Mutating a minibinder against a DnaB-like helicase N-terminal domain

The target was a DnaB-like helicase N-terminal domain-containing protein from Bacillaceae.

Target sequence: MTSKLFNQEAEQAVLGAILVEGSLIHECTLLPMHFSPGSHQLIFQAMRGVGGSRQEVDIVSVTTKLGDLLGQVGGLNYLCDLADAVLTTANFTFYEQYILEAFRLRETRKIASNLAENPERFAVHYQDLTRIQEFMQKETRKSKDILVKIYEDMGRETDGLS

Starting binder: PPLSPRERMYVRLREKAEESLAEVKEQARRRARERGESGRPYGEADRDLQIKIRELQELIEILAARFAADQAA

Predicted complex (target, then binder):
Amino acid sequence: MTSKLFNQEAEQAVLGAILVEGSLIHECTLLPMHFSPGSHQLIFQAMRGVGGSRQEVDIVSVTTKLGDLLGQVGGLNYLCDLADAVLTTANFTFYEQYILEAFRLRETRKIASNLAENPERFAVHYQDLTRIQEFMQKETRKSKDILVKIYEDMGRETDGLS
Amino acid sequence: PPLSPRERMYVRLREKAEESLAEVKEQARRRARERGESGRPYGEADRDLQIKIRELQELIEILAARFAADQAA
Repeated sequence: MTSKLFNQEAEQAVLGAILVEGSLIHECTLLPMHFSPGSHQLIFQAMRGVGGSRQEVDIVSVTTKLGDLLGQVGGLNYLCDLADAVLTTANFTFYEQYILEAFRLRETRKIASNLAENPERFAVHYQDLTRIQEFMQKETRKSKDILVKIYEDMGRETDGLS
Repeated sequence: PPLSPRERMYVRLREKAEESLAEVKEQARRRARERGESGRPYGEADRDLQIKIRELQELIEILAARFAADQAA
């Protein structure tokens, strides 16, 4: 399966969801570096700035926070487009995971490129790859914990039917 | 016909933008009166308020145009 190094659809879905339901900024586990370089990082950074100031996050407040950067991110029309594309916020966590997956692939590619150019620095690159692996293991445990809860809930429903 | 979810969003955002615009305009008027009374010069804070006014006016225009386009479709 070919994975995406950049997942613009997932990034737009997350940003749009936050514009429609501003409280999601406080539930979001992403950092600006997880987004594609450019407009999406700037928009998300503005959202964090607004949320950190305890202001409601919406197109109005994000516009004000962006200030001179508004043109660089595509202006008010792009922010409206992001919000317009949102059908539901129920899949927010799913899109967060897609963004993180693309980020991990970009970091892995960067480390591989550095190793190819500087093989004498193997120990450094090995540590970087190990850190990525450790991050992936933590996410796998979270997913496993969720699956266990689902199976336990299914077992209780079956017991009730029996 | 009832408004679509997108049309309702445009209405809500326009209401927020109109409220913000009214507040920023009042702030600008208050600062202008204070400058006249104190002799304080026009400065960066006054420029920032005018920028906010222009941005809010543009946002209101965009939201009105998007609402109208949805109604015509």

All structures and outcomes here came from a prediction model rather than from measurement, and real binding may differ.

The first mutant, I62Y, was predicted to bind far more weakly than the starting design, our initial template. The binder's Ile62, in its second helix, had packed against the target's Leu76 and Asn77. With tyrosine the model found no reliable docking, perhaps because the ring was too large for that space.

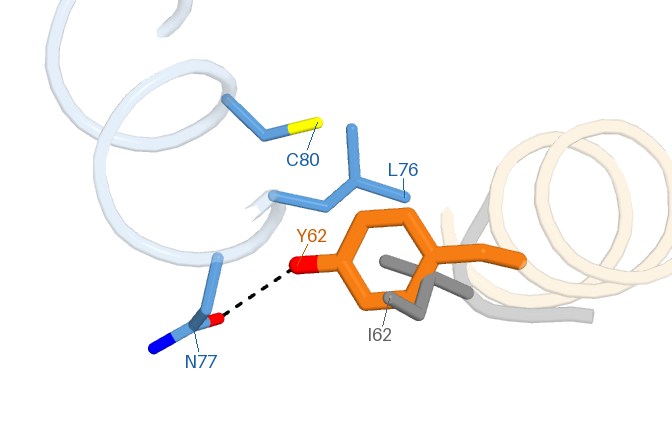
I62Y beside the target's Leu76, Asn77 and Cys80, with the old side chain gray, the new one orange and target residues blue. Here and below, any dashes link polar atoms that lie close in one sampled model; the description keeps to bonds found in a majority of the models.

For S20F, the computed change in binding was a clear decrease. Ser20, in the binder's first helix, had only grazed the target's Val60, and the mutant could not be placed with confidence. There was probably little room for a phenyl ring.

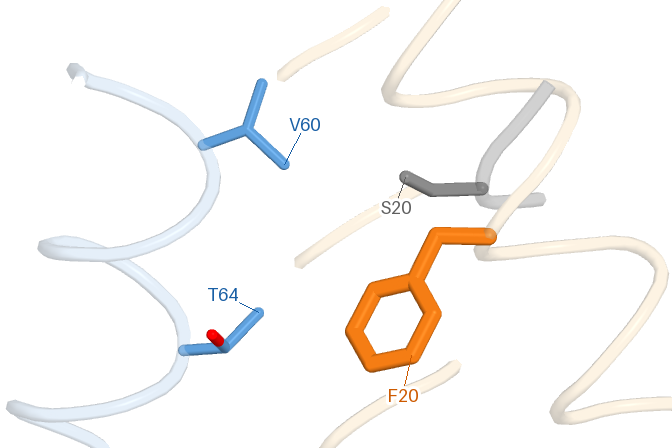
S20F with the target's Val60 and Thr64.

Put simply, L13I was expected to make the binder hold on much more tightly. Leucine and isoleucine at this first-helix position both packed against the target's Ile59, so the contacts did not explain the gain, though the earlier branch point may have fitted better. This mutant became the template.

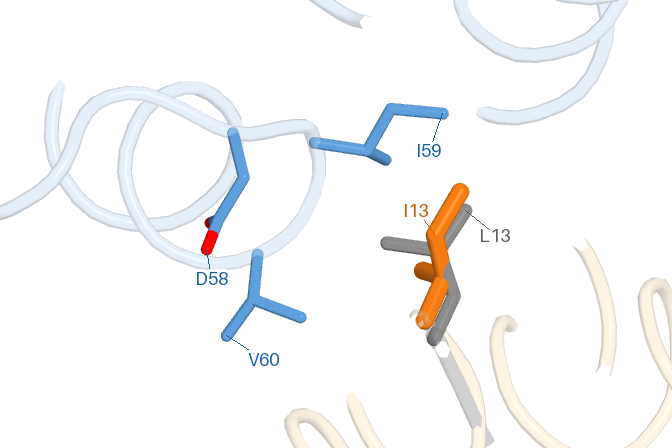
L13I with the target's Asp58, Ile59 and Val60.

When Y10E was introduced, the modelled complex was far weaker. The binder's Tyr10 had both leaned on the target's Asp84 and hydrogen-bonded to it. Glutamate removed the ring and brought a likely repulsive charge toward that aspartate, and no convincing binding mode remained.

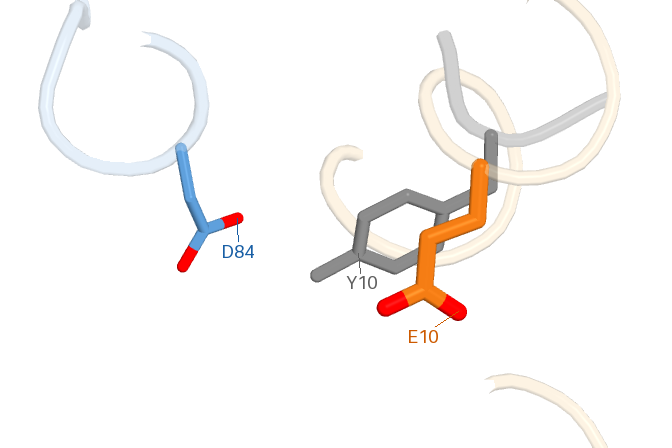
Y10E with the target's Asp84.

We came to L59I, and the prediction was a sharp reduction in binding. The binder's Leu59, in the second helix, had nestled against the target's Ile59, Val60 and Leu76. Isoleucine is just as large and greasy, yet the docking became uncertain, suggesting that this hydrophobic patch was sensitive to shape.

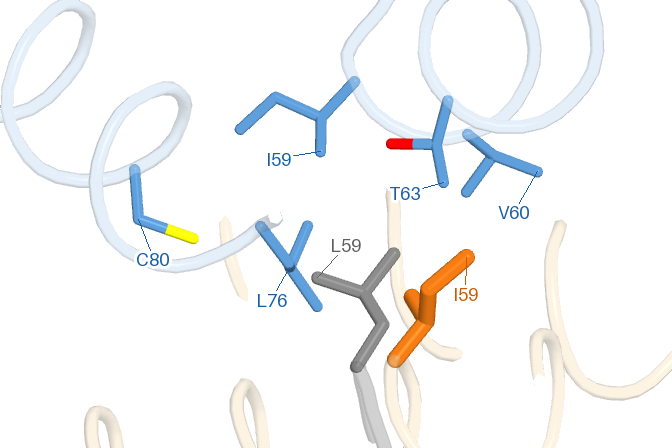
L59I among the target's Ile59, Val60, Thr63, Leu76 and Cys80.

The predicted effect of L63E on binding was a large decrease. The binder's Leu63 had merely brushed the target's Cys80, but glutamate left no dependable complex. A carboxylate may have been poorly solvated there, or repelled by the target's nearby aspartates.

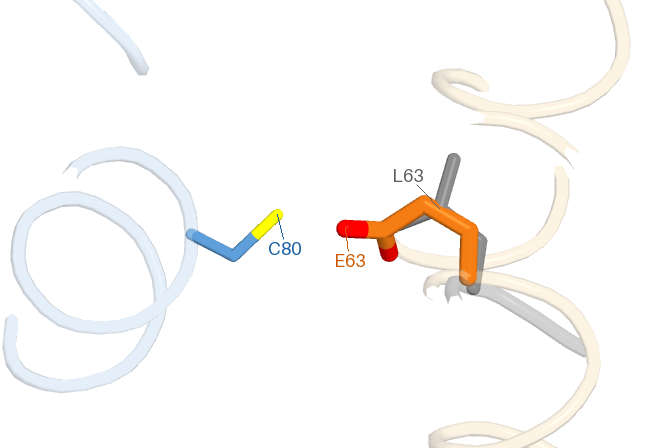
L63E with the target's Cys80.

R6Y made the binder cling much less tightly in the model. Arg6, near the start of the binder's first helix, had rested against the target's Asp84, whereas the tyrosine mutant had no well-defined placement. Losing a flexible, positive side chain beside that acid was a plausible cause.

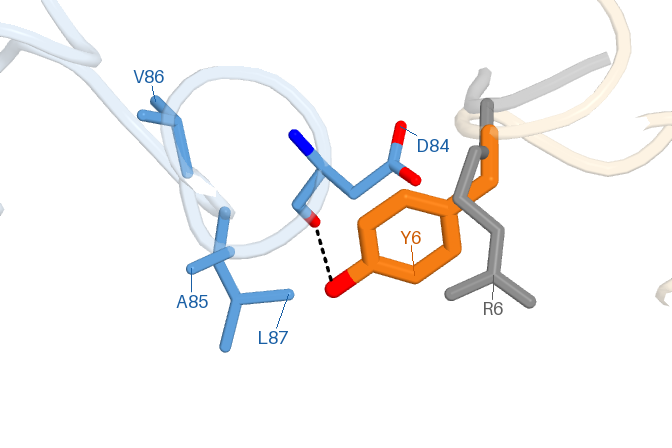
R6Y with the target's Asp84, Ala85, Val86 and Leu87.

With I13K, the complex was expected to be much weaker. The binder's Ile13 had packed on the target's Ile59, and with lysine the model could not settle on an arrangement. Although the target's Asp58 lay close by, this position seemed to need a hydrophobic side chain rather than a countercharge.

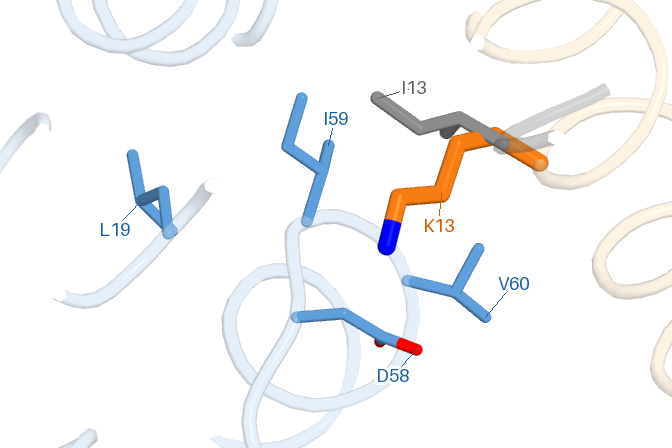
I13K with the target's Leu19, Asp58, Ile59 and Val60.

R66L was predicted to reduce binding greatly. From the binder's second helix, Arg66 had hydrogen-bonded to the side chain and backbone of the target's Asn77, packed on Cys80, and formed salt bridges with Asp81 and Asp84. Leucine could supply none of that polar chemistry, and the docking became unreliable.

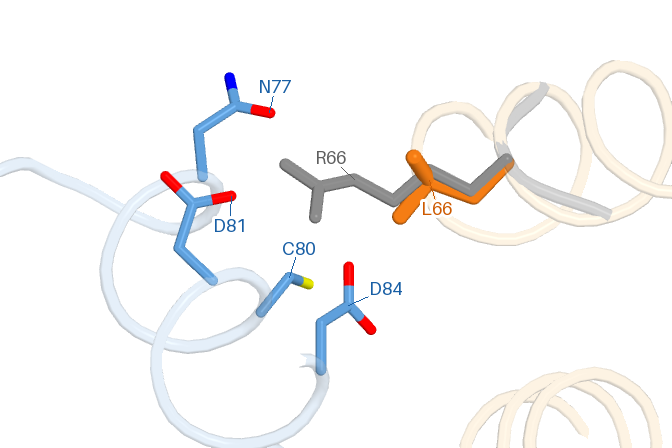
R66L laid onto the template's pose, with the target's Asn77, Cys80, Asp81 and Asp84.

For A17D, the modelled change in affinity was a steep drop. Ala17, in the binder's first helix, had just reached the target's Val60, and the mutant gave no trustworthy complex. Aspartate presumably pushed a charge against that nonpolar side chain, near the target's acidic Glu56 and Asp58.

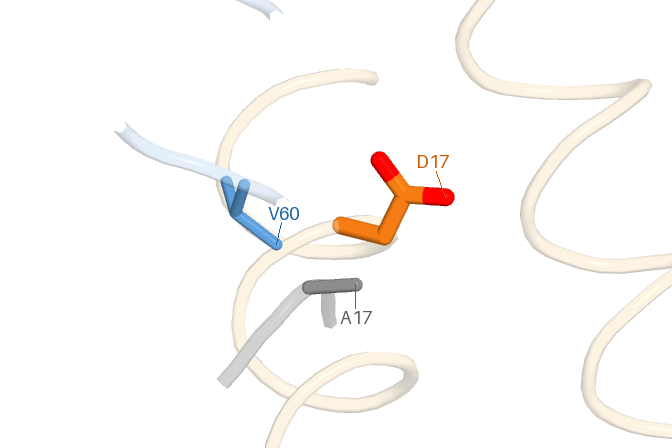
A17D with the target's Val60.

In short, R66N was expected to loosen the binder's grip considerably. Asparagine kept a hydrogen bond to the target's Asn77 but lost the arginine's other contacts, and the binder shifted. Its Arg6 took over the contact with Cys80 and the salt bridges to Asp81 and Asp84, while its Tyr10 let go of Asp84. Both replacements suggested that position 66 needed reach and positive charge.

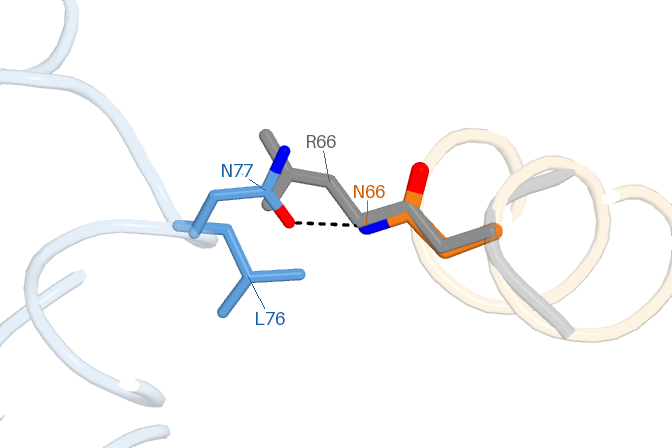
R66N with the target's Leu76 and Asn77, the old binder laid onto the new pose.

Once I62Q was introduced, the computed complex was far weaker. In the template, the binder's Ile62 lay against the target's Leu76, but the glutamine mutant could not be docked with any certainty. Taken with the tyrosine result, this pointed to a preference for a compact, nonpolar side chain.

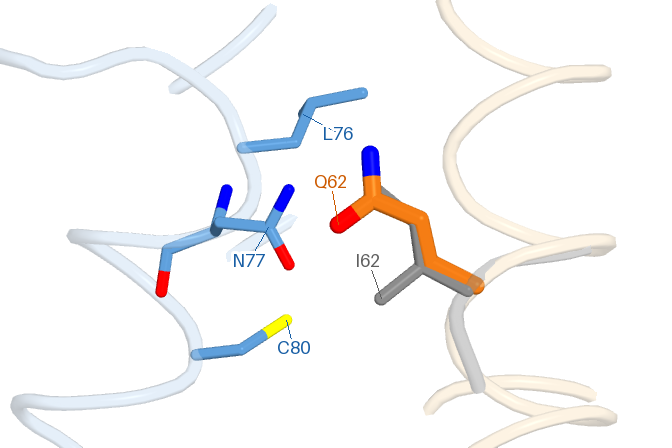
I62Q laid onto the template's pose, with the target's Leu76, Asn77 and Cys80.

The prediction for E18K was clearly enhanced binding. Neither residue at this first-helix position made lasting contact with the target. Elsewhere, the binder's Ile51 gained packing on the target's Gly67 and Asp68, and its Glu55 on Gly67, while its Ile13 left the target's Ile59. The effect was apparently indirect, perhaps through a charge better suited to an acidic surface. E18K joined L13I in the template.

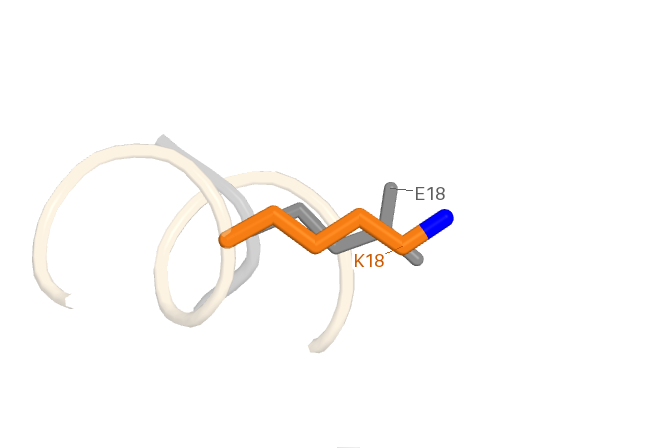
E18K, with no target residue close enough to be drawn.

For Y42P, the computed change in binding was essentially none. The position lay in a binder loop, and neither residue steadily touched the target, which probably explained the tolerance. The mutation was not kept.

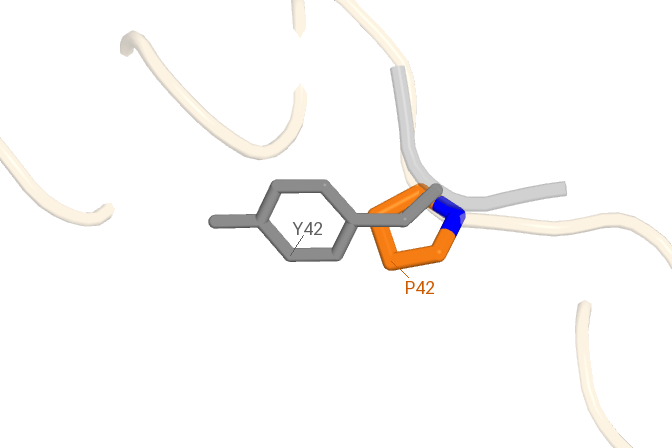
Y42P, with no target residue within drawing range.

L59V left the binder sticking far less well, according to the model. The binder's Leu59 had spanned the target's Ile59, Val60 and Leu76, and valine gave no credible docking. Like isoleucine, it branches next to the backbone, and being shorter it probably filled the patch poorly.

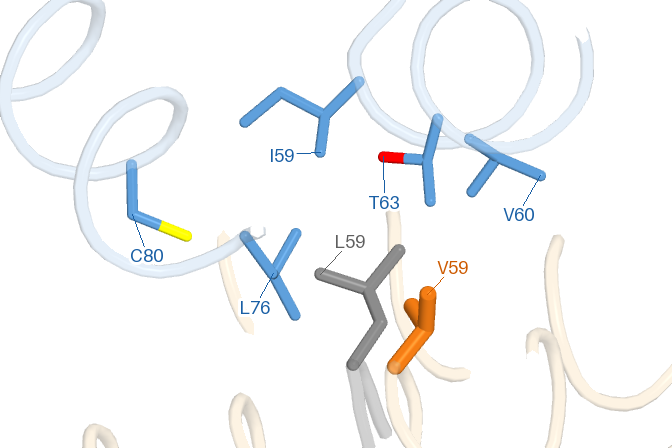
L59V among the target's Ile59, Val60, Thr63, Leu76 and Cys80.

With K16N in place, the predicted complex was plainly weaker. Lys16, in the binder's first helix, had formed salt bridges with Glu56 and Asp58 in a target loop, whereas the shorter, neutral asparagine managed only a hydrogen bond to Asp58. The binder's Ile13 returned to the target's Ile59, but the packing around the target's Gly67 and Asp68 was lost.

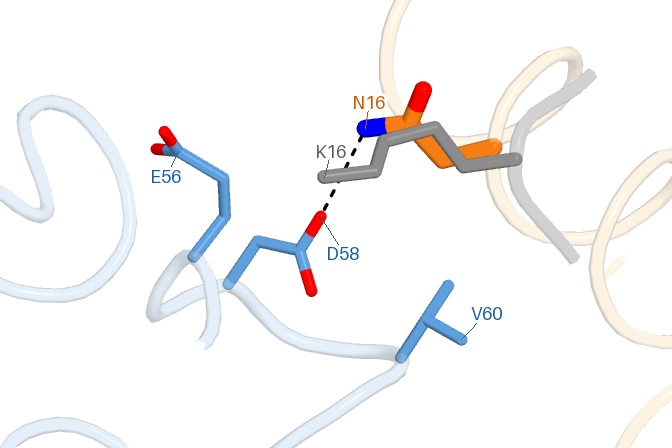
K16N with the target's Glu56, Asp58 and Val60.

V24F was predicted to give a clear gain in binding. Val24, farther along the binder's first helix, had made no persistent target contact, but phenylalanine reached the target's Thr64. The binder's Lys16 also gained packing on the target's Val60, and its Glu55 on Thr63. The ring seemed to fill open space at the edge of the interface, and V24F was added to the template.

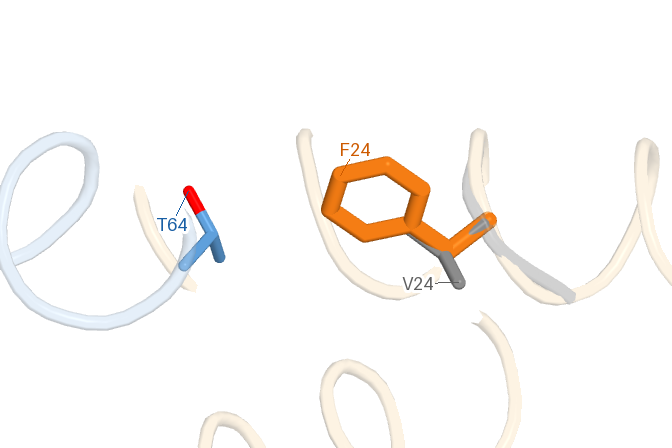
V24F with the target's Thr64.

The expected change in affinity for L59Q was a large decrease. Glutamine kept the leucine's contact with the target's Leu76 and reached Thr63, but gave up Ile59 and Val60. The binder's Lys16, Phe24 and Ile51 lost packing on the target's Val60, Thr64 and Gly67, respectively. Its Arg6 bonded to Asp84 and its Tyr10 met Cys80, evidently without compensating. A polar amide seemed ill suited to this greasy patch.

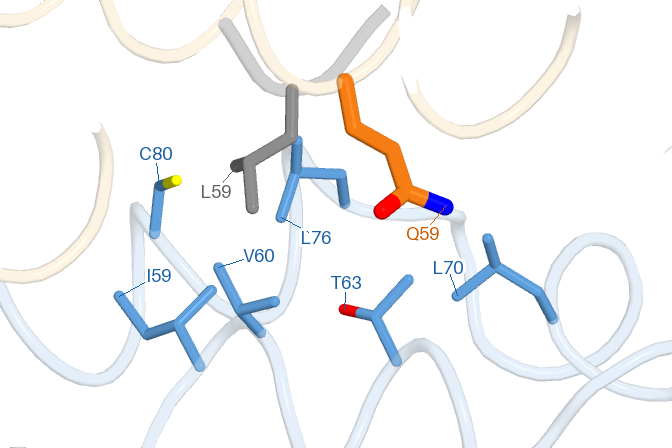
L59Q among the target's Ile59, Val60, Thr63, Leu70, Leu76 and Cys80.

R6K left the binder holding on about as before in the model. Lysine rested against the target's Asp84 just as arginine had. Set beside the tyrosine result, this suggested that either long, positive side chain would serve. The template kept Arg6.

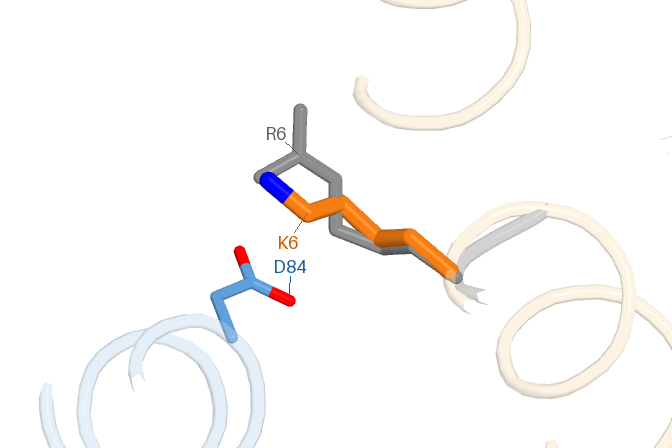
R6K with the target's Asp84.

The best design overall was therefore L13I+E18K+V24F, which had a confidently modelled interface and was predicted to bind far better than the starting design.

Final binder: PPLSPRERMYVRIREKAKESLAEFKEQARRRARERGESGRPYGEADRDLQIKIRELQELIEILAARFAADQAA

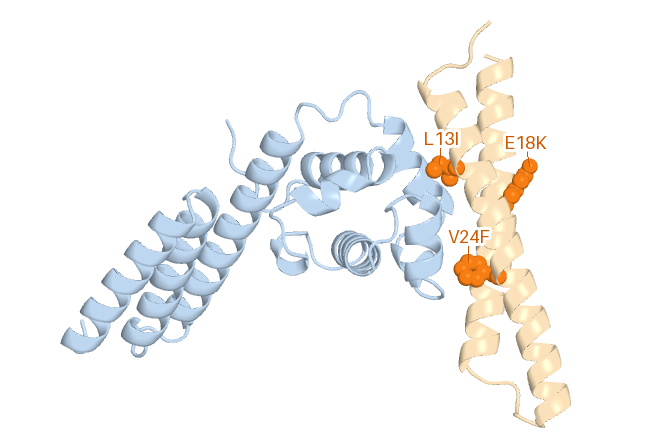
The whole final complex, with the target pale blue, the binder pale orange and the side chains that differ from the start as orange spheres.

Taken together, the predictions favored a binder with a closely fitted hydrophobic center and positive charges on either side. At the center, binder position 59 needed leucine against the target's Ile59, Val60 and Leu76, with isoleucine, valine and glutamine all faring badly. Position 62 did best with isoleucine against Leu76. Position 13 also preferred isoleucine, which in the final complex packed on the target's Asp58.

Around that center, the predictions favored the binder's Arg66 reaching the target's Asn77, Asp81 and Asp84, and its Lys16 pairing with Glu56 and Asp58. The target's Asp84 was also well served by tyrosine at binder position 10 and by arginine or lysine at 6. Phenylalanine at 24 extended the interface to the target's Thr64, and lysine at 18 helped without steady contact.

The predictions argued against acids at binder positions 10, 17 and 63, lysine at 13, and short, neutral replacements at 16 and 66. Aromatic rings were also disfavored at 6, 20 and 62, so added bulk appeared useful only where there was room for it.